The target is a VirD4-like protein of the type IV secretory pathway from Mycobacteroides abscessus, or possibly one domain of it. The site is a largely helical surface with a mix of hydrophobic, polar and charged side chains.

Target sequence: MTSETPDITAGITDLQSAFSVADTLLSNMTGHDRDDSSYWKAIATIPLAGLLYAVSPAGTGAGIAEARRIAGDREDTAGWLAAADTCNQPLLADALRKLIEYNPRQRASVQLIIQSALQ

The binder is a 116-residue nanobody that starts as: QLQLVESGGGLVQAGGSLRLSCTASGSSILMGWFRQGPGKEREFVAVIHLISGSKYYVDSVKGRFTISRDNAKNTLYLQMNSLKSEDTAVYYCAAPSLYDPYSFYWGKGTRVTVSS

Co-folded model of the target and the binder:
């Protein structure tokens, strides 16, 4: 039996749709539900929306698998910077670059949330 | 620079309600409320994404507090119902900088006191 799972980034065309997909992914995170995590989820939405936009048809078109690859390597910043360079939404591009510039603890917290949301 | 001005704080009996307001002088993609109780660190209360409208709350206020925004007035609200003594705090309106999401602009705060 054949099934198709549409790429969740396929409907991303603007800021609204990028944030809506990011919010959906963060809302569906498995095993994540406690107090201060809601704040870090809200902060993580911004760079997550940027990453999703960058791999969507509005960006490279590479899709969710590329977003997972970029987010999965916490030591490699090149994918994040390439996503920022591809993103033609200045607010989102800035958010992607700023993620790399955060202090290590803040960056690690945001990256972990993004990785979990993209599982 | 984004400027944030809070109002609506006061003294209220436990079980009562208050509505806080925050007027912003500019735009952000995220706005919210934090609070600092006596002898405690500042803690997150609620946030709204201004593009998607998604709302996030700390667990201790879920079902009692509602964050909302009036886009025409560029005003953020926090409706606080079923108030408890542990809700006593200075409440701060906050928004991250567009250029550094980990840097926040803060209002001066508005004091909420919940009496038993």
């Amino acid at each position: 039996m054949t099934s198709e799972t549409p790429d969740i980034t396929a409907g991303i065309t603007d800021l609204q749709s990028a944030f809506s997909v990011a919010d959906t992914l963060l809302s569906n995170m498995t095993g994540h539900d406690r107090d201060d995590s809601s704040y870090w989820k809200a902060i993580a939405t911004i760079p997550l929306a940027g990453l999703l936009y960058a791999v969507s048809p509005a960006g490279t078109g590479a899709g969710i698998a590329e977003a997972r690859r970029i987010a999965g390597d916490r030591e490699d910043t090149a994918g994040w910077l390439a996503a920022a360079d591809t993103c033609n939404q200045p607010l989102l591009a800035d958010a992607l670059r700023k993620l790399i510039e955060y202090n290590p603890r803040q960056r690690a917290s945001v990256q972990l949330i993004i990785q979990s949301a993209l599982q | 620079q984004l400027q944030l001005v809070e109002s609506g704080g006061g003294l209220v009996q436990a079980g009562g309600s208050l509505r806080l307001s925050c007027t912003a002088s500019g735009s952000s993609i995220l706005m919210g409320w934090f609070r600092q109780g006596p002898g405690k660190e500042r803690e997150f209360v609620a946030v709204i994404h201004l593009i998607s409208g998604s709302k996030y709350y700390v667990d201790s206020v879920k079902g009692r507090f509602t964050i909302s925004r009036d886009n025409a007035k560029n005003t953020l609200y926090l409706q606080m119902n079923s108030l408890k003594s542990e809700d006593t705090a200075v409440y701060y309106c906050a928004a991250p900088s567009l250029y550094d999401p980990y840097s926040f602009y803060w209002g001066k705060g508005t004091r909420v006191t919940v009496s038993s």

All structures and binding changes here come from a computational model that evaluates predicted interfaces, not from measurement. Numbering runs sequentially along each chain rather than by an antibody scheme. Each variant adds one binder mutation to the best design so far, called the reference.

What is the likely effect of H49N? Likely a large gain in binding, and this variant becomes the reference. The binder's His49 rests against target Ala42 and Thr45 and hydrogen-bonds to the Ala42 backbone, whereas Asn49 only grazes target Phe19 and Thr45. Reduced contact does not explain a gain, though the smaller polar side chain may fit more comfortably.

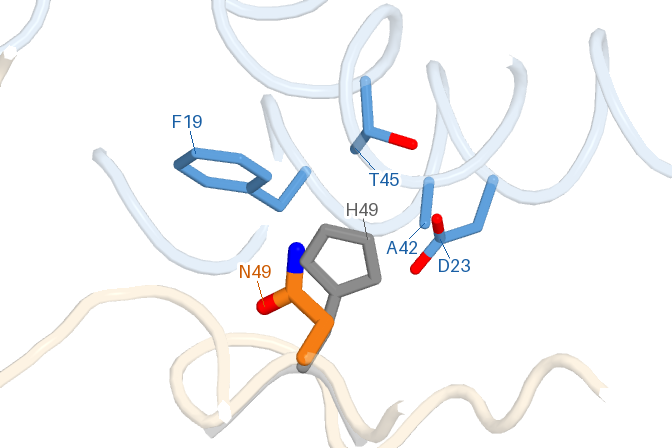
H49N beside target Phe19, Asp23, Ala42 and Thr45, with the old side chain gray, the new one orange and target residues blue. Dashes in these pictures mark polar contacts in a single prediction; the discussion ignores those that don't recur across predictions.

Is the Y99S variant a poorer binder than the reference? No, it is predicted to be equivalent, and Tyr99 stays. The tyrosine brushes target Asp94 and Lys98, and serine brushes only Lys98. Nearby contacts rearrange, but the ring itself seems to contribute little.

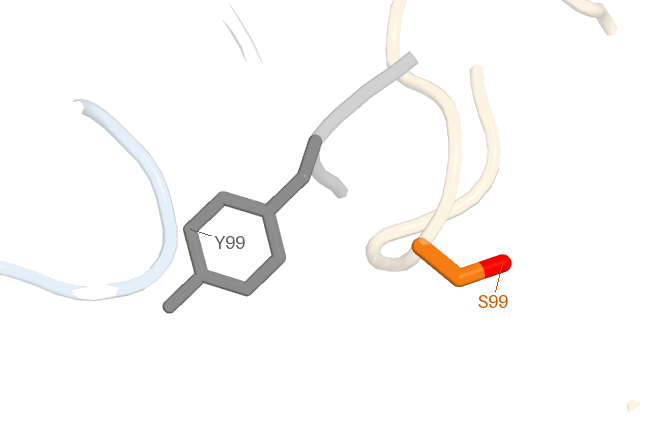
Y99S, with the old binder laid onto the new pose and no target residue close enough to draw.

Is V47W bad news for binding? Yes, predicted binding suffers badly, so Val47 is kept. The valine lies just within reach of target Ala42. With tryptophan, the model cannot place the binder reliably, so the new contacts are unknown. The bulky ring plausibly lacks room.

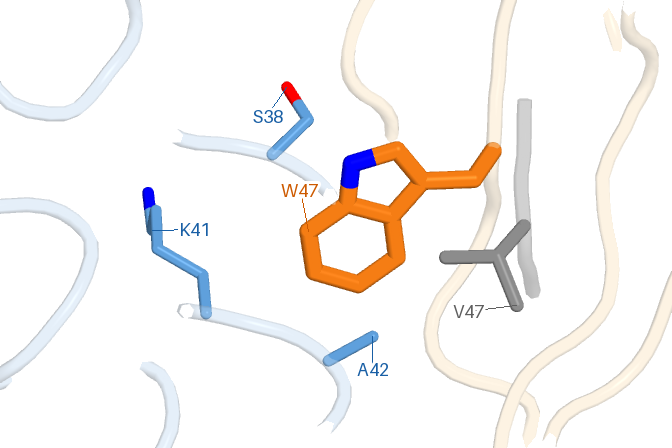
V47W with target Ser38, Lys41 and Ala42.

What is D100N likely to do? Probably nothing much, and the reference stands. Aspartate and asparagine both make only glancing contact with target Tyr102, which suggests that the negative charge has no important partner here.

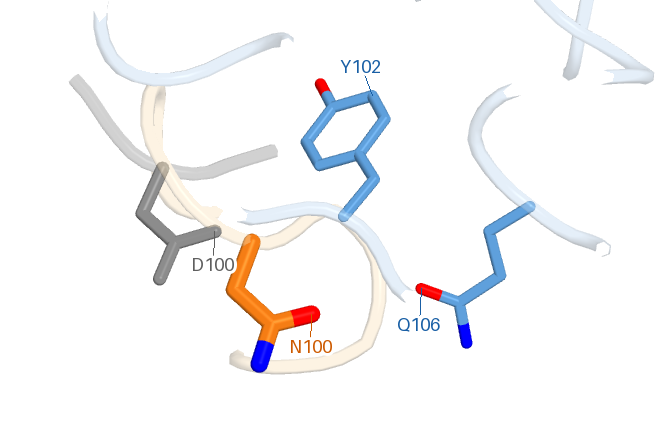
D100N with target Tyr102 and Gln106.

Does S52H make a poorer binder? Yes, a far poorer one by prediction, and it is dropped. The binder's Ser52 sits against target Phe19 and hydrogen-bonds to Asp23. The histidine variant has no trustworthy pose to inspect, but a ring may be unable to fit where the small hydroxyl meets the carboxylate.

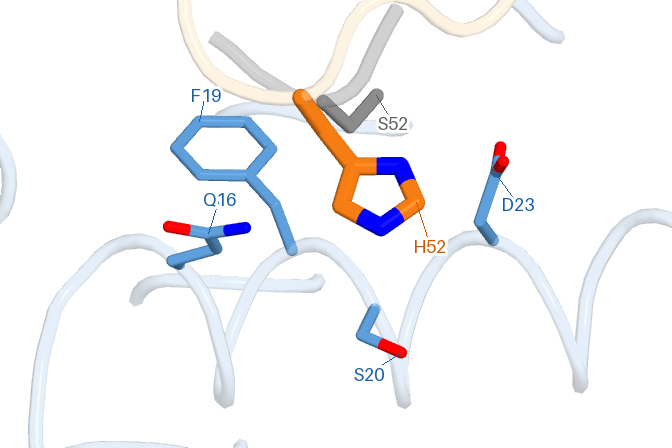
S52H with target Gln16, Phe19, Ser20 and Asp23.

Does Y102H hurt binding? No, the prediction is neutral, and tyrosine is retained. The binder's Tyr102 lies against target Trp40, Ile43, Tyr102, Gln106 and Val110. Histidine keeps only Gln106 as a partner but forms a hydrogen bond with it, which may offset the lost packing.

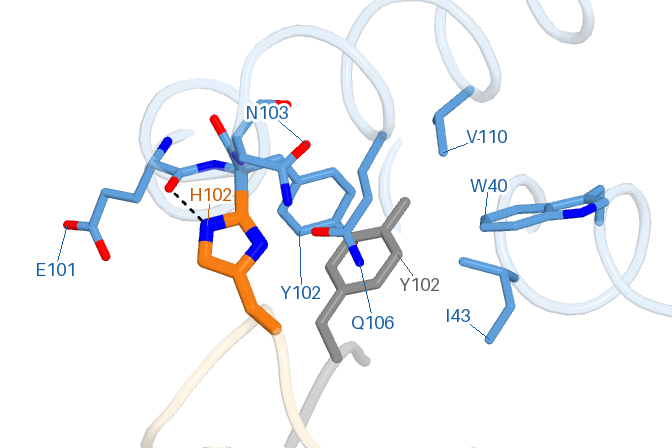
Y102H with target residues including Trp40, Ile43, Tyr102, Gln106 and Val110.

What should we expect from N49V? Likely a large loss in binding, so Asn49 remains. Asparagine lightly touches target Phe19 and Thr45, while valine reaches only Phe19. Binder Leu30 also loses its packing against target Ala42, as does binder Ser54 against target Asp23. A branched, nonpolar side chain may unsettle its neighbors, although these modest changes hardly account for so large a loss.

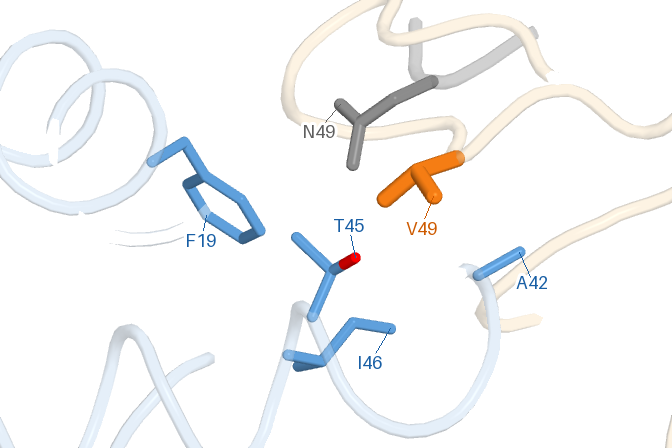
N49V with target Phe19, Ala42, Thr45 and Ile46.

Is the Y56I variant weaker than the reference? Yes, it is predicted to bind less well and is set aside. The binder's Tyr56 hydrogen-bonds to target Asp23 and Thr45 while resting on Lys41 and Ala42. Isoleucine keeps only the Ala42 contact, and binder Leu30 and Tyr102 lose some packing too. Hydrophobicity alone apparently cannot replace what tyrosine offers.

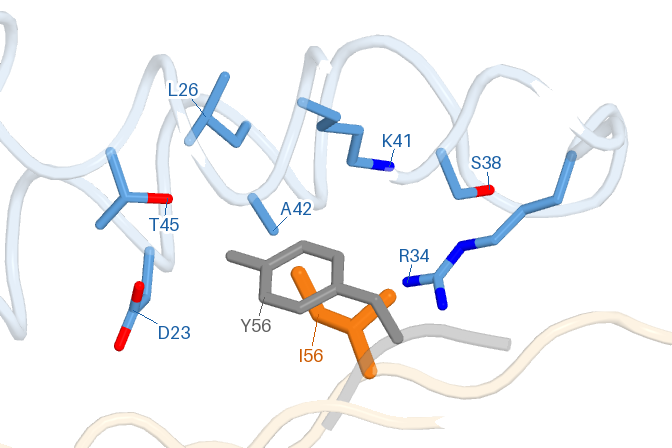
Y56I with target residues including Asp23, Lys41, Ala42 and Thr45.

Is Y56Q bad for binding? Yes, computed binding falls, and Tyr56 stays. Glutamine could form hydrogen bonds, yet it reproduces none of tyrosine's and merely skims target Ser38, Lys41 and Ala42. Together with the isoleucine result, this suggests that a broad, rigid ring suits this stretch of helix.

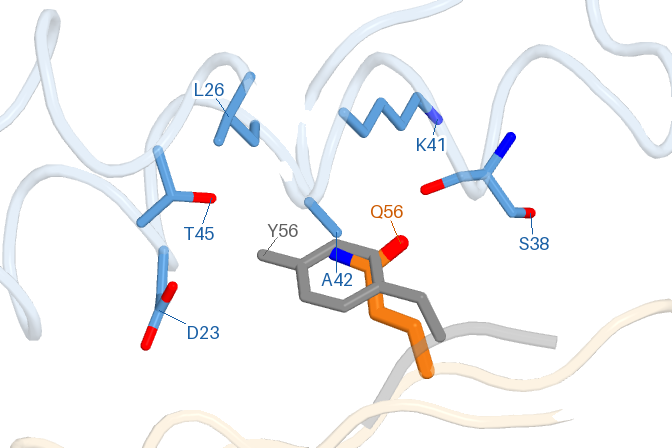
Y56Q with target residues including Asp23, Ser38, Lys41, Ala42 and Thr45.

What is the likely effect of S54G? Likely a gain in binding, and Gly54 joins Asn49 in the reference. Serine packs against and hydrogen-bonds to target Asp23, which glycine scarcely touches. Meanwhile, binder Tyr56 gains packing on target Thr45, and binder Leu30 loses it on target Ala42. Glycine's backbone freedom may let the loop settle in a way that is worth more than the lost bond.

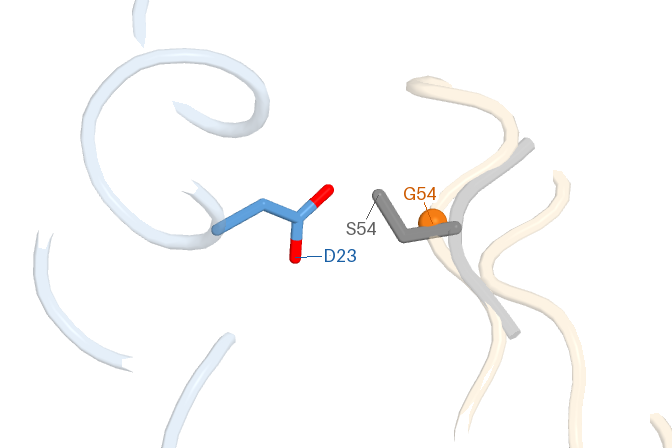
S54G with target Asp23.

Is the I51E variant a poorer binder? Yes, it is predicted to be much poorer, so Ile51 is kept. Isoleucine covers target Leu15, Gln16 and Phe19, but glutamate holds on to Phe19 alone. The probable cost is both lost packing and a charge pulled out of water onto a largely nonpolar patch.

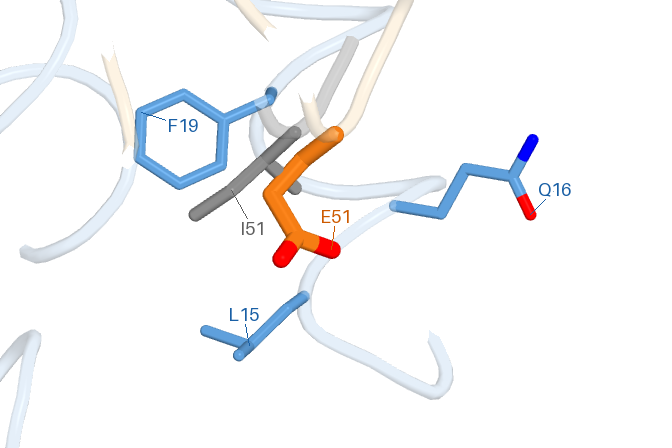
I51E with target Leu15, Gln16 and Phe19.

Does Y99L spell trouble for binding? No, modelled binding holds steady, and the reference is unchanged. The binder's Tyr99 now leans on target Lys98, and leucine does the same, although binder Asn49 loses its packing against target Phe19. Since serine is also tolerated, position 99 seems undemanding.

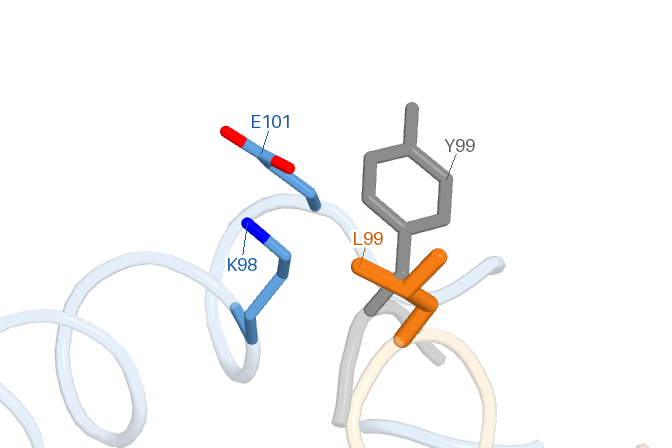
Y99L with target Lys98 and Glu101.

How is P101L likely to affect binding? Likely no real change, so Pro101 remains. Proline contacts target Tyr102, and leucine keeps that contact while reaching target Ile43 as well. The added hydrophobic contact brings no clear benefit, perhaps because the loop gives up proline's rigidity.

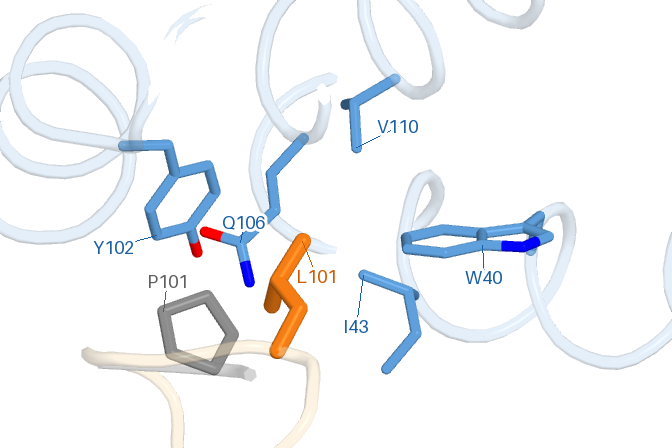
P101L with target Trp40, Ile43, Tyr102, Gln106 and Val110.

Does the S103T variant bind less well than the reference? No, it is expected to bind about equally and is not carried forward. Neither serine nor threonine makes lasting contact with the target, so the extra methyl group presumably has nothing to engage.

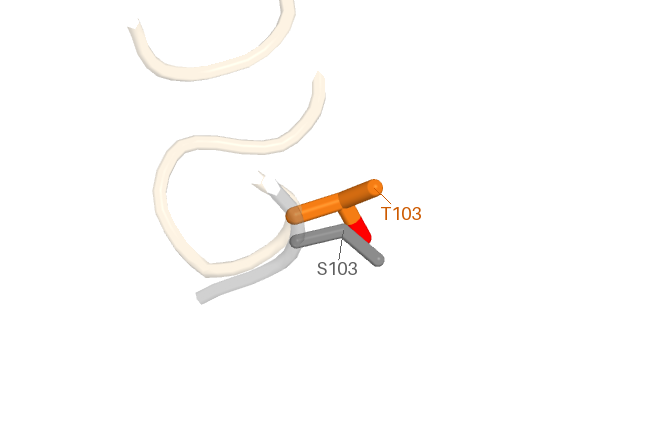
S103T, with no target residue close enough to draw.

Is P96M bad news for binding? No, it is good news: predicted binding rises, and Met96 enters the reference. Proline has no consistent target contact, whereas methionine reaches target Ile46. The binder's Tyr102 also gains packing against target Pro47 and Lys98 and a hydrogen bond to the Ala95 backbone. The benefit may come from a flexible, nonpolar side chain covering Ile46, from a reshaped loop, or from both.

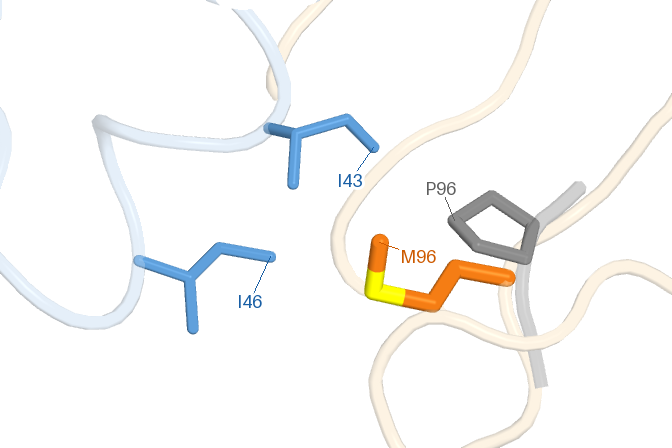
P96M with target Ile43 and Ile46.

What is the likely result of L98A? Likely no real change in binding, and Leu98 stays. Leucine rests against target Leu91, which the shorter alanine only just reaches. This particular hydrophobic contact appears to carry little weight.

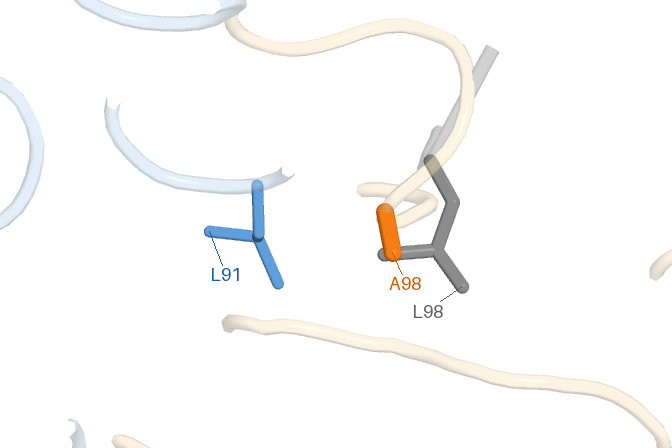
L98A with target Leu91.

Is the Y102F variant a poorer binder? No, it is computed to be equivalent, and the reference keeps tyrosine. The binder's Tyr102 now contacts target Ile43, Pro47, Ala95, Lys98, Leu99 and Tyr102, with a hydrogen bond to the Ala95 backbone. Phenylalanine loses that bond and lies against target Trp40, Ile43, Tyr102 and Gln106, while neighboring contacts shift. An aromatic ring seems to have alternative resting places of similar value here.

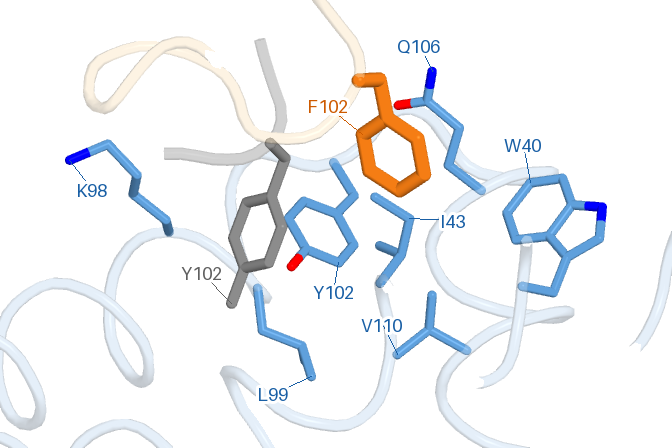
Y102F with target residues including Trp40, Ile43, Lys98, Leu99, Tyr102 and Gln106.

Does Y56F harm binding? No, the predicted effect is neutral, so Tyr56 remains. Phenylalanine gives up the hydrogen bond to target Asp23 but preserves the packing on Lys41, Ala42 and Thr45. Given the losses with isoleucine and glutamine, the ring appears to matter more than its hydroxyl.

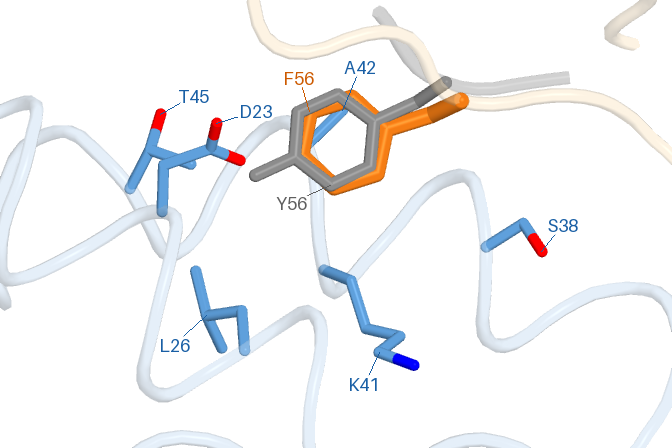
Y56F with target residues including Asp23, Lys41, Ala42 and Thr45.

What is N49L likely to do? It likely weakens binding, and Asn49 is kept. In this reference, asparagine sits against target Phe19, whereas leucine meets target Thr45 instead. Binder Tyr56 trades its packing on Thr45 for a hydrogen bond, and binder Leu30 loses its packing on target Ile46. With histidine, valine and leucine all trailing asparagine, the position seems to prefer a side chain that is both compact and polar.

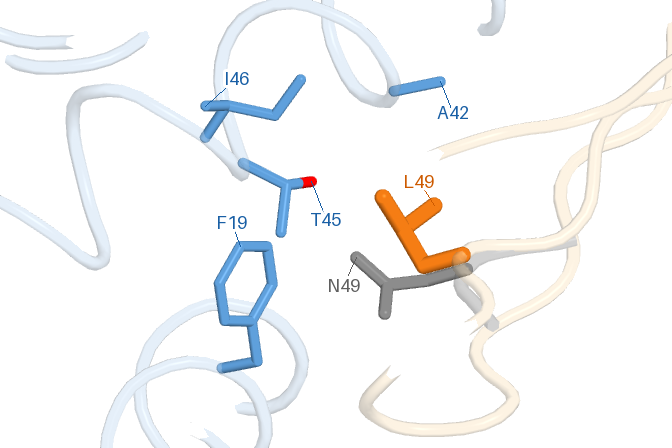
N49L with target Phe19, Ala42, Thr45 and Ile46.

The best design overall carries H49N, S54G and P96M. It is predicted to bind far better than the starting nanobody, and its interface is modelled with confidence.

Final sequence: QLQLVESGGGLVQAGGSLRLSCTASGSSILMGWFRQGPGKEREFVAVINLISGGKYYVDSVKGRFTISRDNAKNTLYLQMNSLKSEDTAVYYCAAMSLYDPYSFYWGKGTRVTVSS

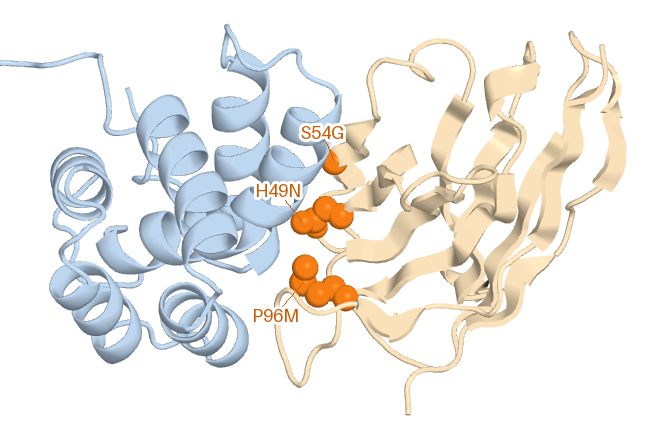
The whole final complex, with the target pale blue, the binder pale orange and the side chains that differ from the start as orange spheres.

Around target Leu15, Phe19 and Asp23, the predictions favor a hydrophobic isoleucine at binder position 51 among small neighbors: asparagine at 49, a hydrogen-bonding serine at 52 and glycine at 54. Along the target helix from Lys41 to Ile46, they favor an aromatic ring at binder position 56, with or without a hydroxyl, and a methionine at 96 that reaches Ile46. Binder Ile29, Leu30, Phe34, Phe44 and Phe104 add nonpolar contacts in the model, though no variant tests them. Binder positions 98 to 103 tolerate the substitutions tried without a predicted gain, but only ring-bearing residues are sampled at 102.

The predictions argue against bulky rings at binder positions 47 and 52, a negative charge at 51, histidine or aliphatic side chains at 49, and removal of the ring at 56. On this surface they appear to reward a good fit of size and shape more consistently than an extra hydrogen bond.